The target was a protein from Ketogulonicigenium vulgare that contains a phage tail assembly chaperone-like domain. Its site combined a beta strand, whose backbone was open to pairing, with neighbouring loops and helices.

Target sequence: MTVVNIEIRDAAGTVLNRIAVEESDAPQFVPEGGSFAVLGAASAAMDGLRAERDRRLAASDRYVLPDYPQSDEARVAWLAYRQALRDLPEATADPAQLVWPAGPG

Starting minibinder, 90 residues: SEEEEFKKVAKKFIKEMQEIAKKYGLTQNTILEAYEDEDGEYEWRLTIEMFDEDGNELLYLKYEGNYGDMEKEFEELLNDEDFFDRFRRR

In silico complex, binder last:
């Protein structure tokens, strides 16, 4: 198994990128002075989770456009929903048993 | 091979987007994967997202299929002033 989840950090320790790639490819993405960490093996179930998460992010793109007509509270709710989606791969121990966040709308 | 050529172009693109993310203080999410379509042909998918410090998603890109002119599209995007305006309005 060579495909892994990689976290790329800059020299200040700020996360720049999270990449699902072969482990041998990880060093080329590290910026000068930065580092990477292998978070775990990518799996078919986790790949499915990330693909569905991406689809749900794409379906909600319009609600976070700067000029989308909505209240500030609605915008905050959509941002929180999308943050929960972004965090799912790291928060999920068993992709087969995960519970998807409910959208605000 | 087509796989090696797609990966080469995709990796270059990922690195260039990573530098943009660093410049504007964004966090990037990247998925580079392959799948076999219904005709039995391999297709590659590259997904790139960028988020600000507050978790707002400022960019969502997805490229699917053969690599085609992806390198030219990437260069045109990087020269597009409207693309960069999305990061400055925040």
């Amino acid at each position: 198994m060579t495909v892994v989840n990689i976290e790329i950090r800059d020299a200040a320790g700020t996360v720049l990128n999270r990449i699902a790639v072969e482990e041998s490819d990880a060093p080329q993405f590290v910026p000068e002075g930065g580092s990477f960490a292998v978070l775990g093996a990518a799996s078919a179930a986790m790949d499915g989770l990330r693909a569905e998460r991406d689809r749900r992010l794409a379906a909600s793109d319009r609600y976070v456009l700067p000029d989308y007509p909505q209240s500030d509270e609605a915008r905050v709710a959509w941002l929180a929903y999308r943050q929960a989606l972004r965090d799912l791969p790291e928060a999920t121990a068993d992709p087969a048993q995960l519970v998807w966040p409910a959208g605000p709308g | 091979s087509e796989e090696e050529e797609f990966k080469k172009v995709a990796k270059k693109f990922i690195k260039e987007m990573q530098e943009i993310a660093k410049k504007y203080g964004l966090t990037q999410n990247t998925i580079l994967e392959a799948y076999e379509d219904e005709d039995g042909e391999y297709e590659w998918r590259l997904t790139i997202e960028m988020f600000d410090e507050d978790g707002n998603e400022l960019l969502y890109l997805k490229y699917e299929g053969n690599y085609g002119d992806m390198e030219k599209e990437f260069e045109e995007l990087l020269n597009d002033e409207d693309f960069f305006d999305r990061f400055r309005r925040r």

The binder's first strand paired with target L16, R18 and A20, while its first helix covered target I19 and F29. Farther along, binder F51 and E57 reached target R86 and R82. All structures and effects here were computed rather than measured, with each effect resting on how a structure prediction model rated the interface. Every design was made by editing the best binder so far, called the baseline, and was compared with it.

The first design changed K to L at position 15, Q to M at 28 and Y to R at 60. K15 had rested on target F29, binder Q28 had paired with target L16 and R18 while touching N17, and Y60 had grazed target A58 and D61. The predicted effect was neutral, and the baseline stood. L15 and M28 kept the old contacts, R60 found no steady partner, and binder K7 and K22 gained salt bridges to target D25 and D10. Strand pairing uses backbone atoms, which probably let it survive the new side chain.

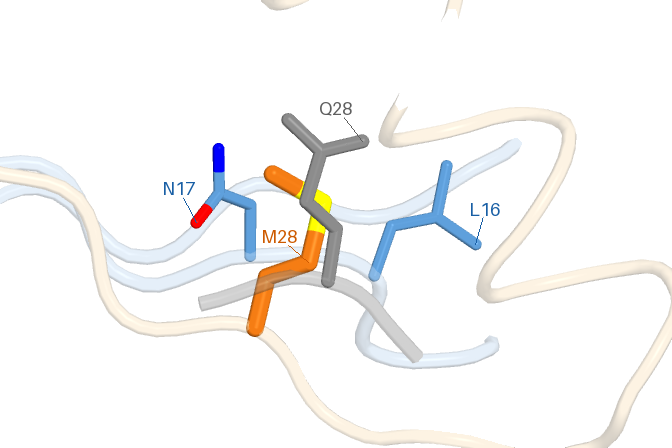
Q to M at position 28 beside target L16 and N17, with the old side chain gray, the new one orange and target residues blue. Here and below, any dashes link polar atoms that lie close in one sampled model; the text follows the consensus of the predictions, so the two can differ.

The next design repeated those edits and added I to V at position 14, where the helix had pressed against target I19 and F29. The predicted effect was positive, and all four edits entered the baseline. V14 touched only F29, and the binder shifted. Since valine alone distinguished this design from the previous one, its smaller size may have let the helix settle better.

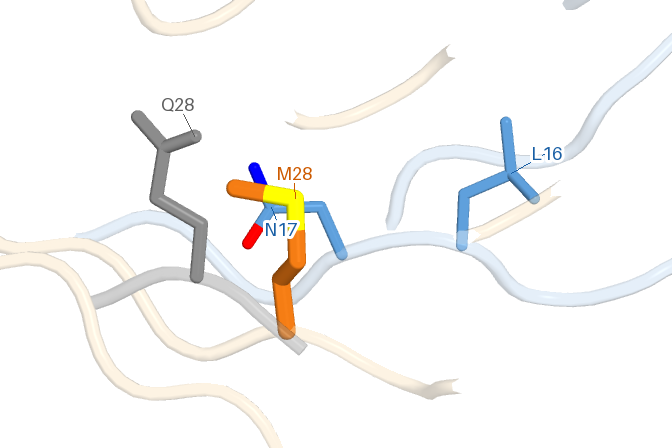
Q to M at position 28, shown with target L16 and N17.

Then came A to L at position 10, T to I at 27 and R to Y at 45. A10 had brushed target F29, T27 had brushed target V15 and L16, and R45 had no lasting contact. The predicted effect was negative. L10 leaned on F29 in an altered pose, while I27 stayed marginal and Y45 unengaged. Added bulk near F29 may have displaced the helix, although no edit was isolated.

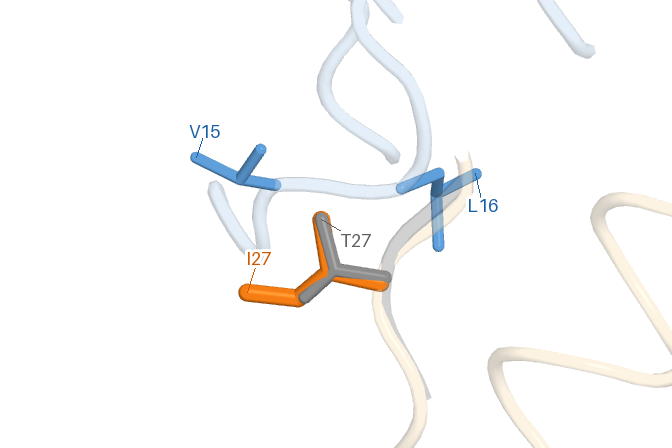
T to I at position 27 near target V15 and L16, with the old binder superimposed on the new pose.

Another design changed E to H at position 3, T to D at 30 and Y to H at 35. E3 had sat near the like-charged target E22, and Y35 had no steady partner. T30 had hydrogen-bonded to target N17, paired with R18 and A20, and touched I19. The predicted effect was neutral, so nothing was kept. H3 lay clear of E22, and D30 preserved threonine's contacts, suggesting that another short polar residue could fit there.

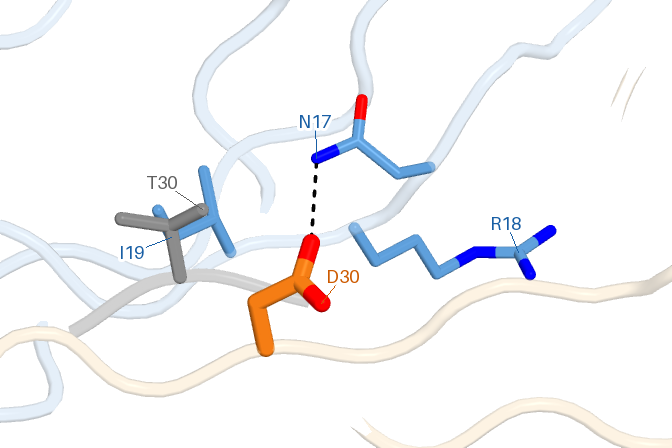
T to D at position 30 with target N17, R18 and I19.

T to D at position 30 was next combined with K to H at 22 and L to G at 32. Alongside T30's strand contacts, K22 had met target D10 and L16, and L32 had paired with target A20 and covered V21. The predicted effect was strongly negative, and no reliable pose emerged. Because aspartate had been tolerated before, suspicion fell on the other edits, especially glycine, which removes packing and tends to loosen strands.

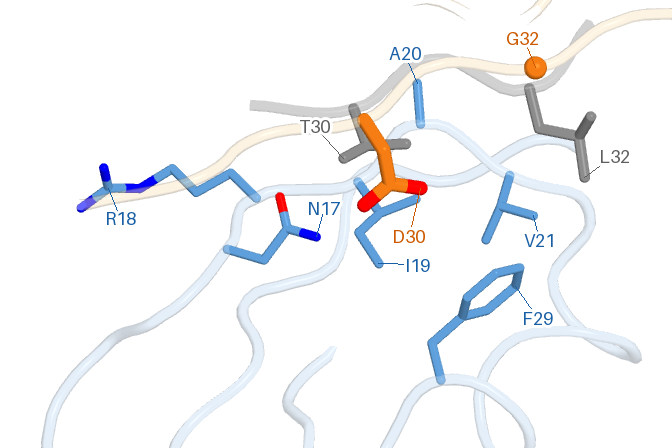
T to D at position 30 and L to G at 32, overlaid on the earlier pose beside target N17 to V21 and F29.

The following design changed E to L at position 3, E to G at 19 and L to N at 32. E3 had been near target E22, E19 had grazed target P31, and L32 had engaged target A20 and V21. Together they had a negative predicted effect. L3 and G19 made no stable contacts, and N32 only skimmed the surface, without pairing to A20. A polar amide probably suited that greasy patch poorly, though glycine could also have weakened the helix.

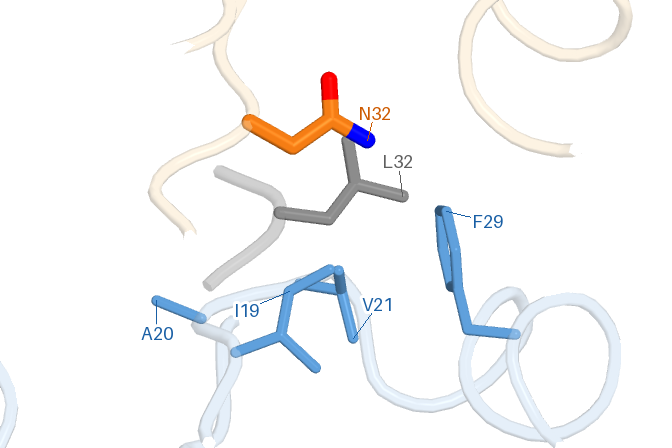
L to N at position 32 among target I19, A20, V21 and F29.

Next were N to E at position 29, D to N at 52 and K to R at 62. Of the old residues, only N29 had reached the target, lightly, at N17 and R18. The predicted effect was positive, and this became the baseline. In a shifted pose, E29 formed salt bridges with target R50 and R53, despite nearby target E90, and binder F51 settled against target R86. N52 and R62 lacked steady contacts, making charge pairing at 29 the likeliest explanation, though an unproven one.

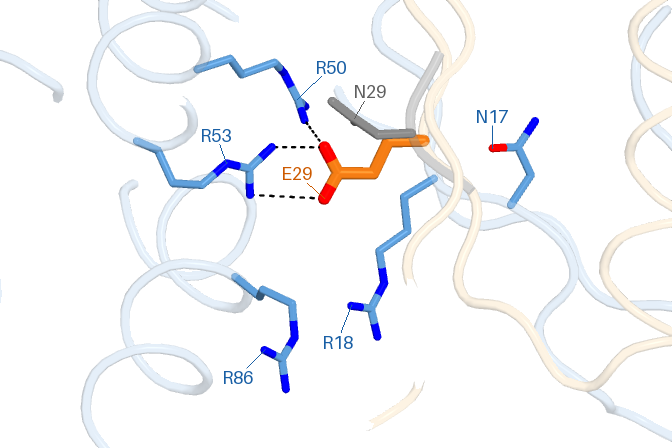
N to E at position 29 with target N17, R18, R50, R53 and R86, the old binder placed on the new pose.

A single edit, L to F at position 32, replaced a side chain lying against target V21 and F29. Its predicted effect was neutral, and leucine stayed. F32 retained that packing and the backbone bond to target A20, and also reached target D25. The patch apparently accepted a larger hydrophobic group without rewarding it.

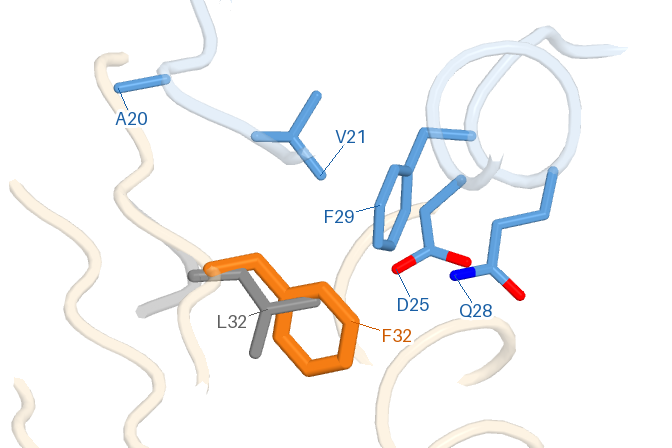
L to F at position 32 with target A20, V21, D25, Q28 and F29.

E to Q at position 57 altered a loop residue that by now lay close to target D54. This had a positive predicted effect and was carried forward. Q57 made only slight contact with that aspartate. Glutamine has nearly glutamate's shape but no charge, so relief of repulsion was the probable cause.

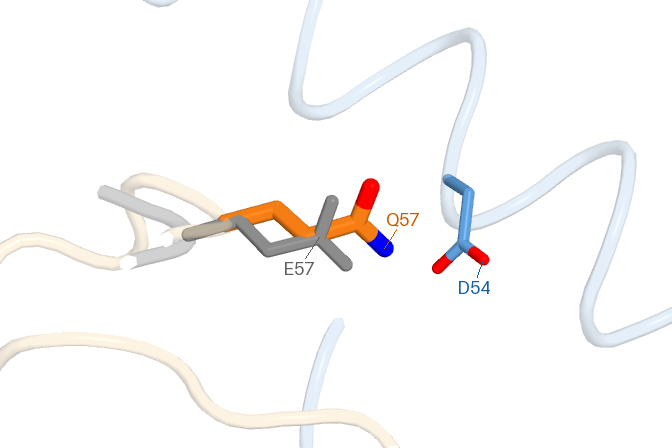
E to Q at position 57 beside target D54.

The next design changed K to M at position 22, E to Y at 29 and E to P at 53. K22 had formed a salt bridge with target D10, E29 had done so with target R50 and R53, and E53 had made a backbone hydrogen bond to target R86. The predicted effect was negative. M22 rested on target D10 and L16, Y29 on target R18, and P53 had no partner. The binder moved, and its E49 lost target R53. Hydrophobic contact seemed a poor substitute for the charge pairs.

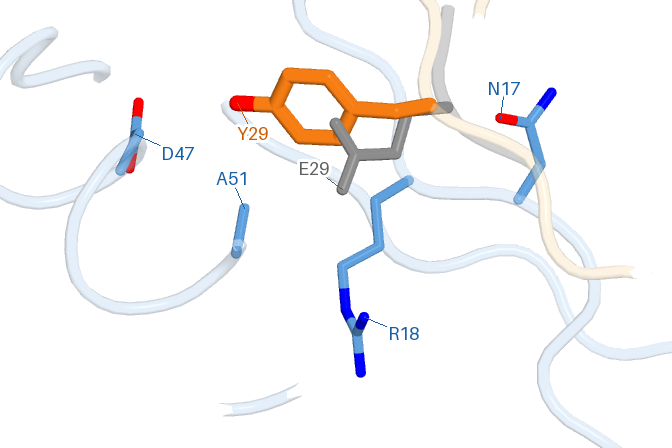
E to Y at position 29 near target N17, R18, D47 and A51, with the old binder aligned to the new pose.

Four edits then came together: V to W at position 14, Q to I at 18, E to W at 29 and D to F at 54. V14 had touched target F29, Q18 had hydrogen-bonded to target N17 and the F29 backbone, E29 had held target R50 and R53, and binder D54 had met target L79 and R82. A large negative predicted effect followed. The binder could not be placed with confidence, so crowding and lost polar bonds remained only plausible causes.

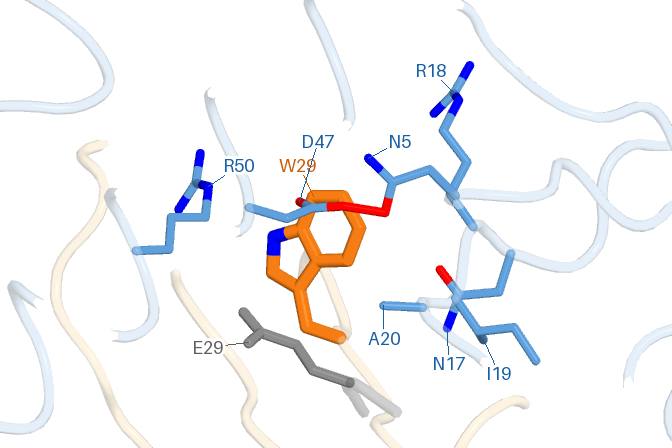
E to W at position 29, with target residues including N17, R18, D47 and R50.

T to R at position 30 was tested alone, replacing the strand residue that bonded to target N17 and lay against I19. The predicted effect was strongly negative, leaving no trustworthy pose. Since threonine and aspartate had both fitted, arginine was probably too long for this space, and its positive charge may also have been unwelcome.

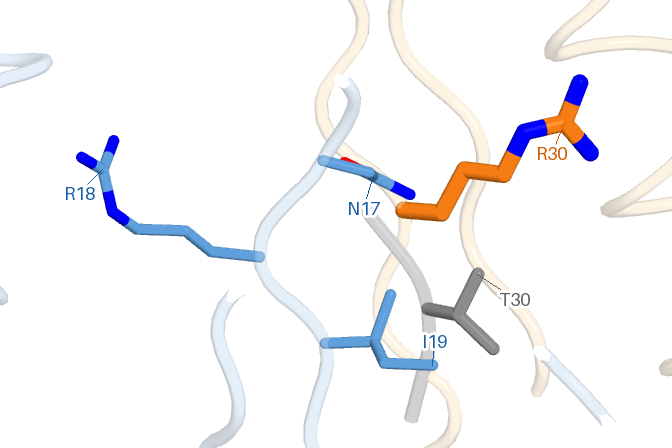
T to R at position 30 beside target N17, R18 and I19.

Another design changed A to V at position 21, I to V at 31 and N to D at 66. I31 had rested on target A20 and R50, while A21 and N66 had no persistent contacts. The predicted effect was positive, and the baseline took all three edits. V21 reached target L16, V31 kept isoleucine's partners, and D66 remained unengaged. Binder M28 also regained its backbone bond to target L16, lost in an earlier shift. A snugger fit around L16 may have explained the gain.

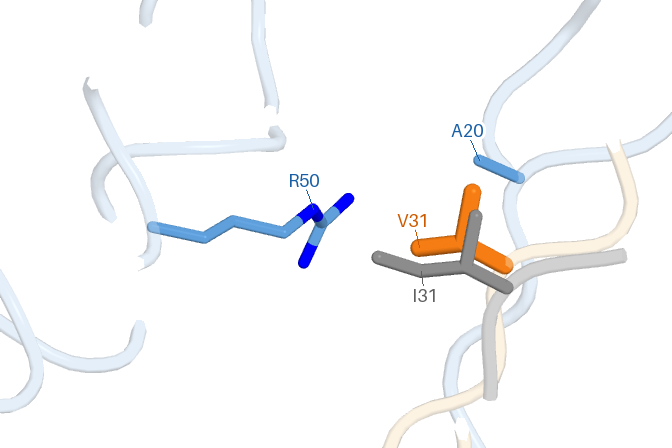
I to V at position 31 with target A20 and R50.

Y to A at position 67 trimmed a residue in the second helix that had no steady hold on the target. The predicted effect was neutral, and tyrosine was retained. Alanine was equally uninvolved, consistent with a position outside the interface.

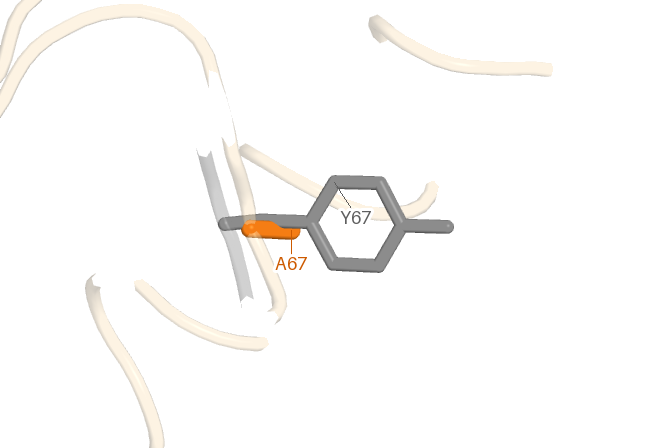
Y to A at position 67, with no target residue near enough to draw.

Next came K to I at position 11, T to I at 47 and D to K at 69. Only K11 had consistently touched the target, at Q28. Here the predicted effect was negative. I11 covered target Q28 and F29, and the other new residues stayed unengaged. Elsewhere, binder Q57 lost a hydrogen bond to target D54, and binder R62 a salt bridge to target D47, both of which had formed in the baseline. Those losses may have outweighed the packing, though the contacts did not reveal their cause.

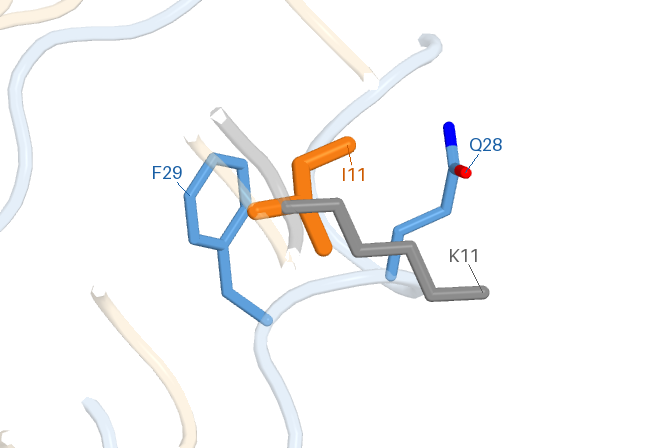
K to I at position 11 beside target Q28 and F29.

A further design changed L to G at position 32, E to K at 53, N to Q at 56 and R to H at 62. On the target, L32 had covered V21 and F29, E53 had grazed R86, N56 had bonded to R82, and R62 had paired with D47. The predicted effect was large and negative. G32 kept its backbone bond to target A20 but lost the packing, Q56 moved to target V64, and K53 and H62 had no steady partners. Both designs containing G32 thus fared badly, suggesting that this position needed a side chain, although neither isolated the edit.

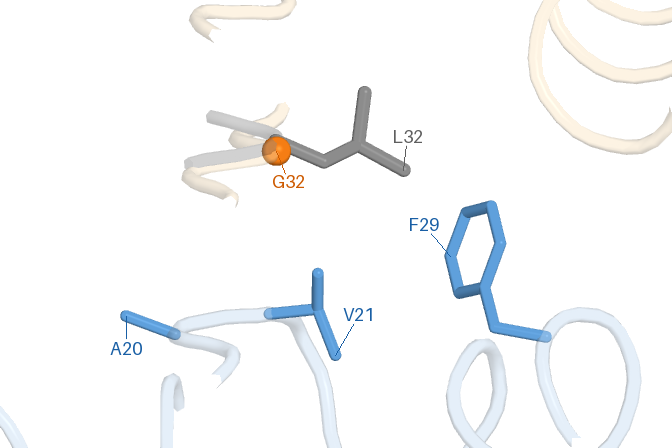
L to G at position 32 with target A20, V21 and F29.

L to Y at position 26 was combined with T to R at 27 and W to R at 44. L26 and W44 had lightly touched target V15 and E22, respectively, and T27 had hydrogen-bonded to target R86. The predicted effect was strongly negative. Y26 still skimmed V15, R27 lay on V15 without the R86 bond, and R44 had no lasting contact. Binder E29 lost target R53, and V31 lost target R50. Positive charge near these arginines may have been disruptive, as may the removal of tryptophan from the binder's sheet.

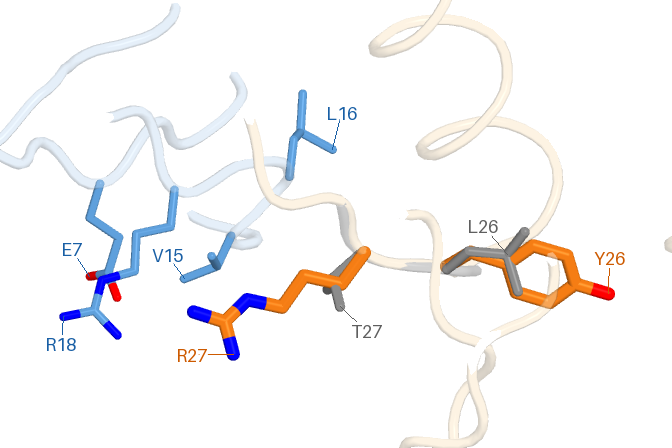
T to R at position 27 and L to Y at 26 near target E7, V15, L16 and R18, with the old binder overlaid on the new pose.

The best design overall was therefore the baseline established by the edits at 21, 31 and 66. It carried V14, L15, V21, M28, E29, V31, N52, Q57, R60, R62 and D66, and their combined predicted effect relative to the start was strongly positive.

Final sequence: SEEEEFKKVAKKFVLEMQEIVKKYGLTMETVLEAYEDEDGEYEWRLTIEMFNEDGNQLLRLRYEGDYGDMEKEFEELLNDEDFFDRFRRR

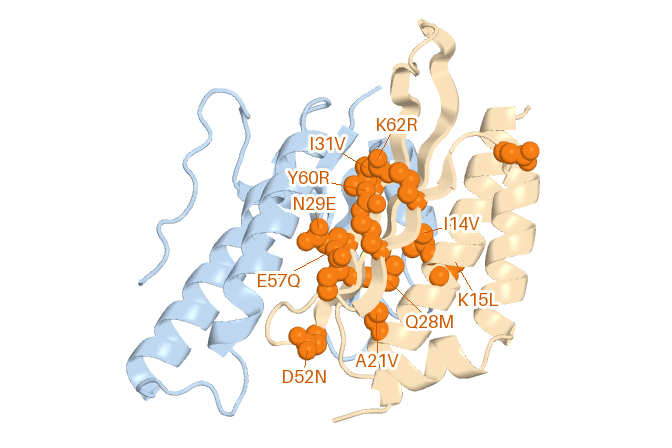
The final complex, with the target pale blue, the binder pale orange and side chains that differ from the start as orange spheres.

The predictions favored a binder whose positions 28, 30 and 32 paired through the backbone with target L16, R18 and A20. Position 30 suited a short polar residue, T or D, and position 32 a substantial hydrophobic one, L or F, over target V21 and F29. In the helix, they favored compact valines at 14 and 21, against target F29 and L16, with Q18 retained for its hydrogen bonds.

Toward the target's charged helices, the favored arrangement placed binder E29 against R50 and R53, neutral Q57 beside target D54, and R62 near target D47, with polar T27 and N56 reaching target R86 and R82. The clearest things to avoid were arginine at 30 and glutamate at 57. Designs with combined edits also argued, less directly, against glycine or asparagine at 32, aromatic residues at 29, arginine at 27, and trading polar bonds for hydrophobic bulk.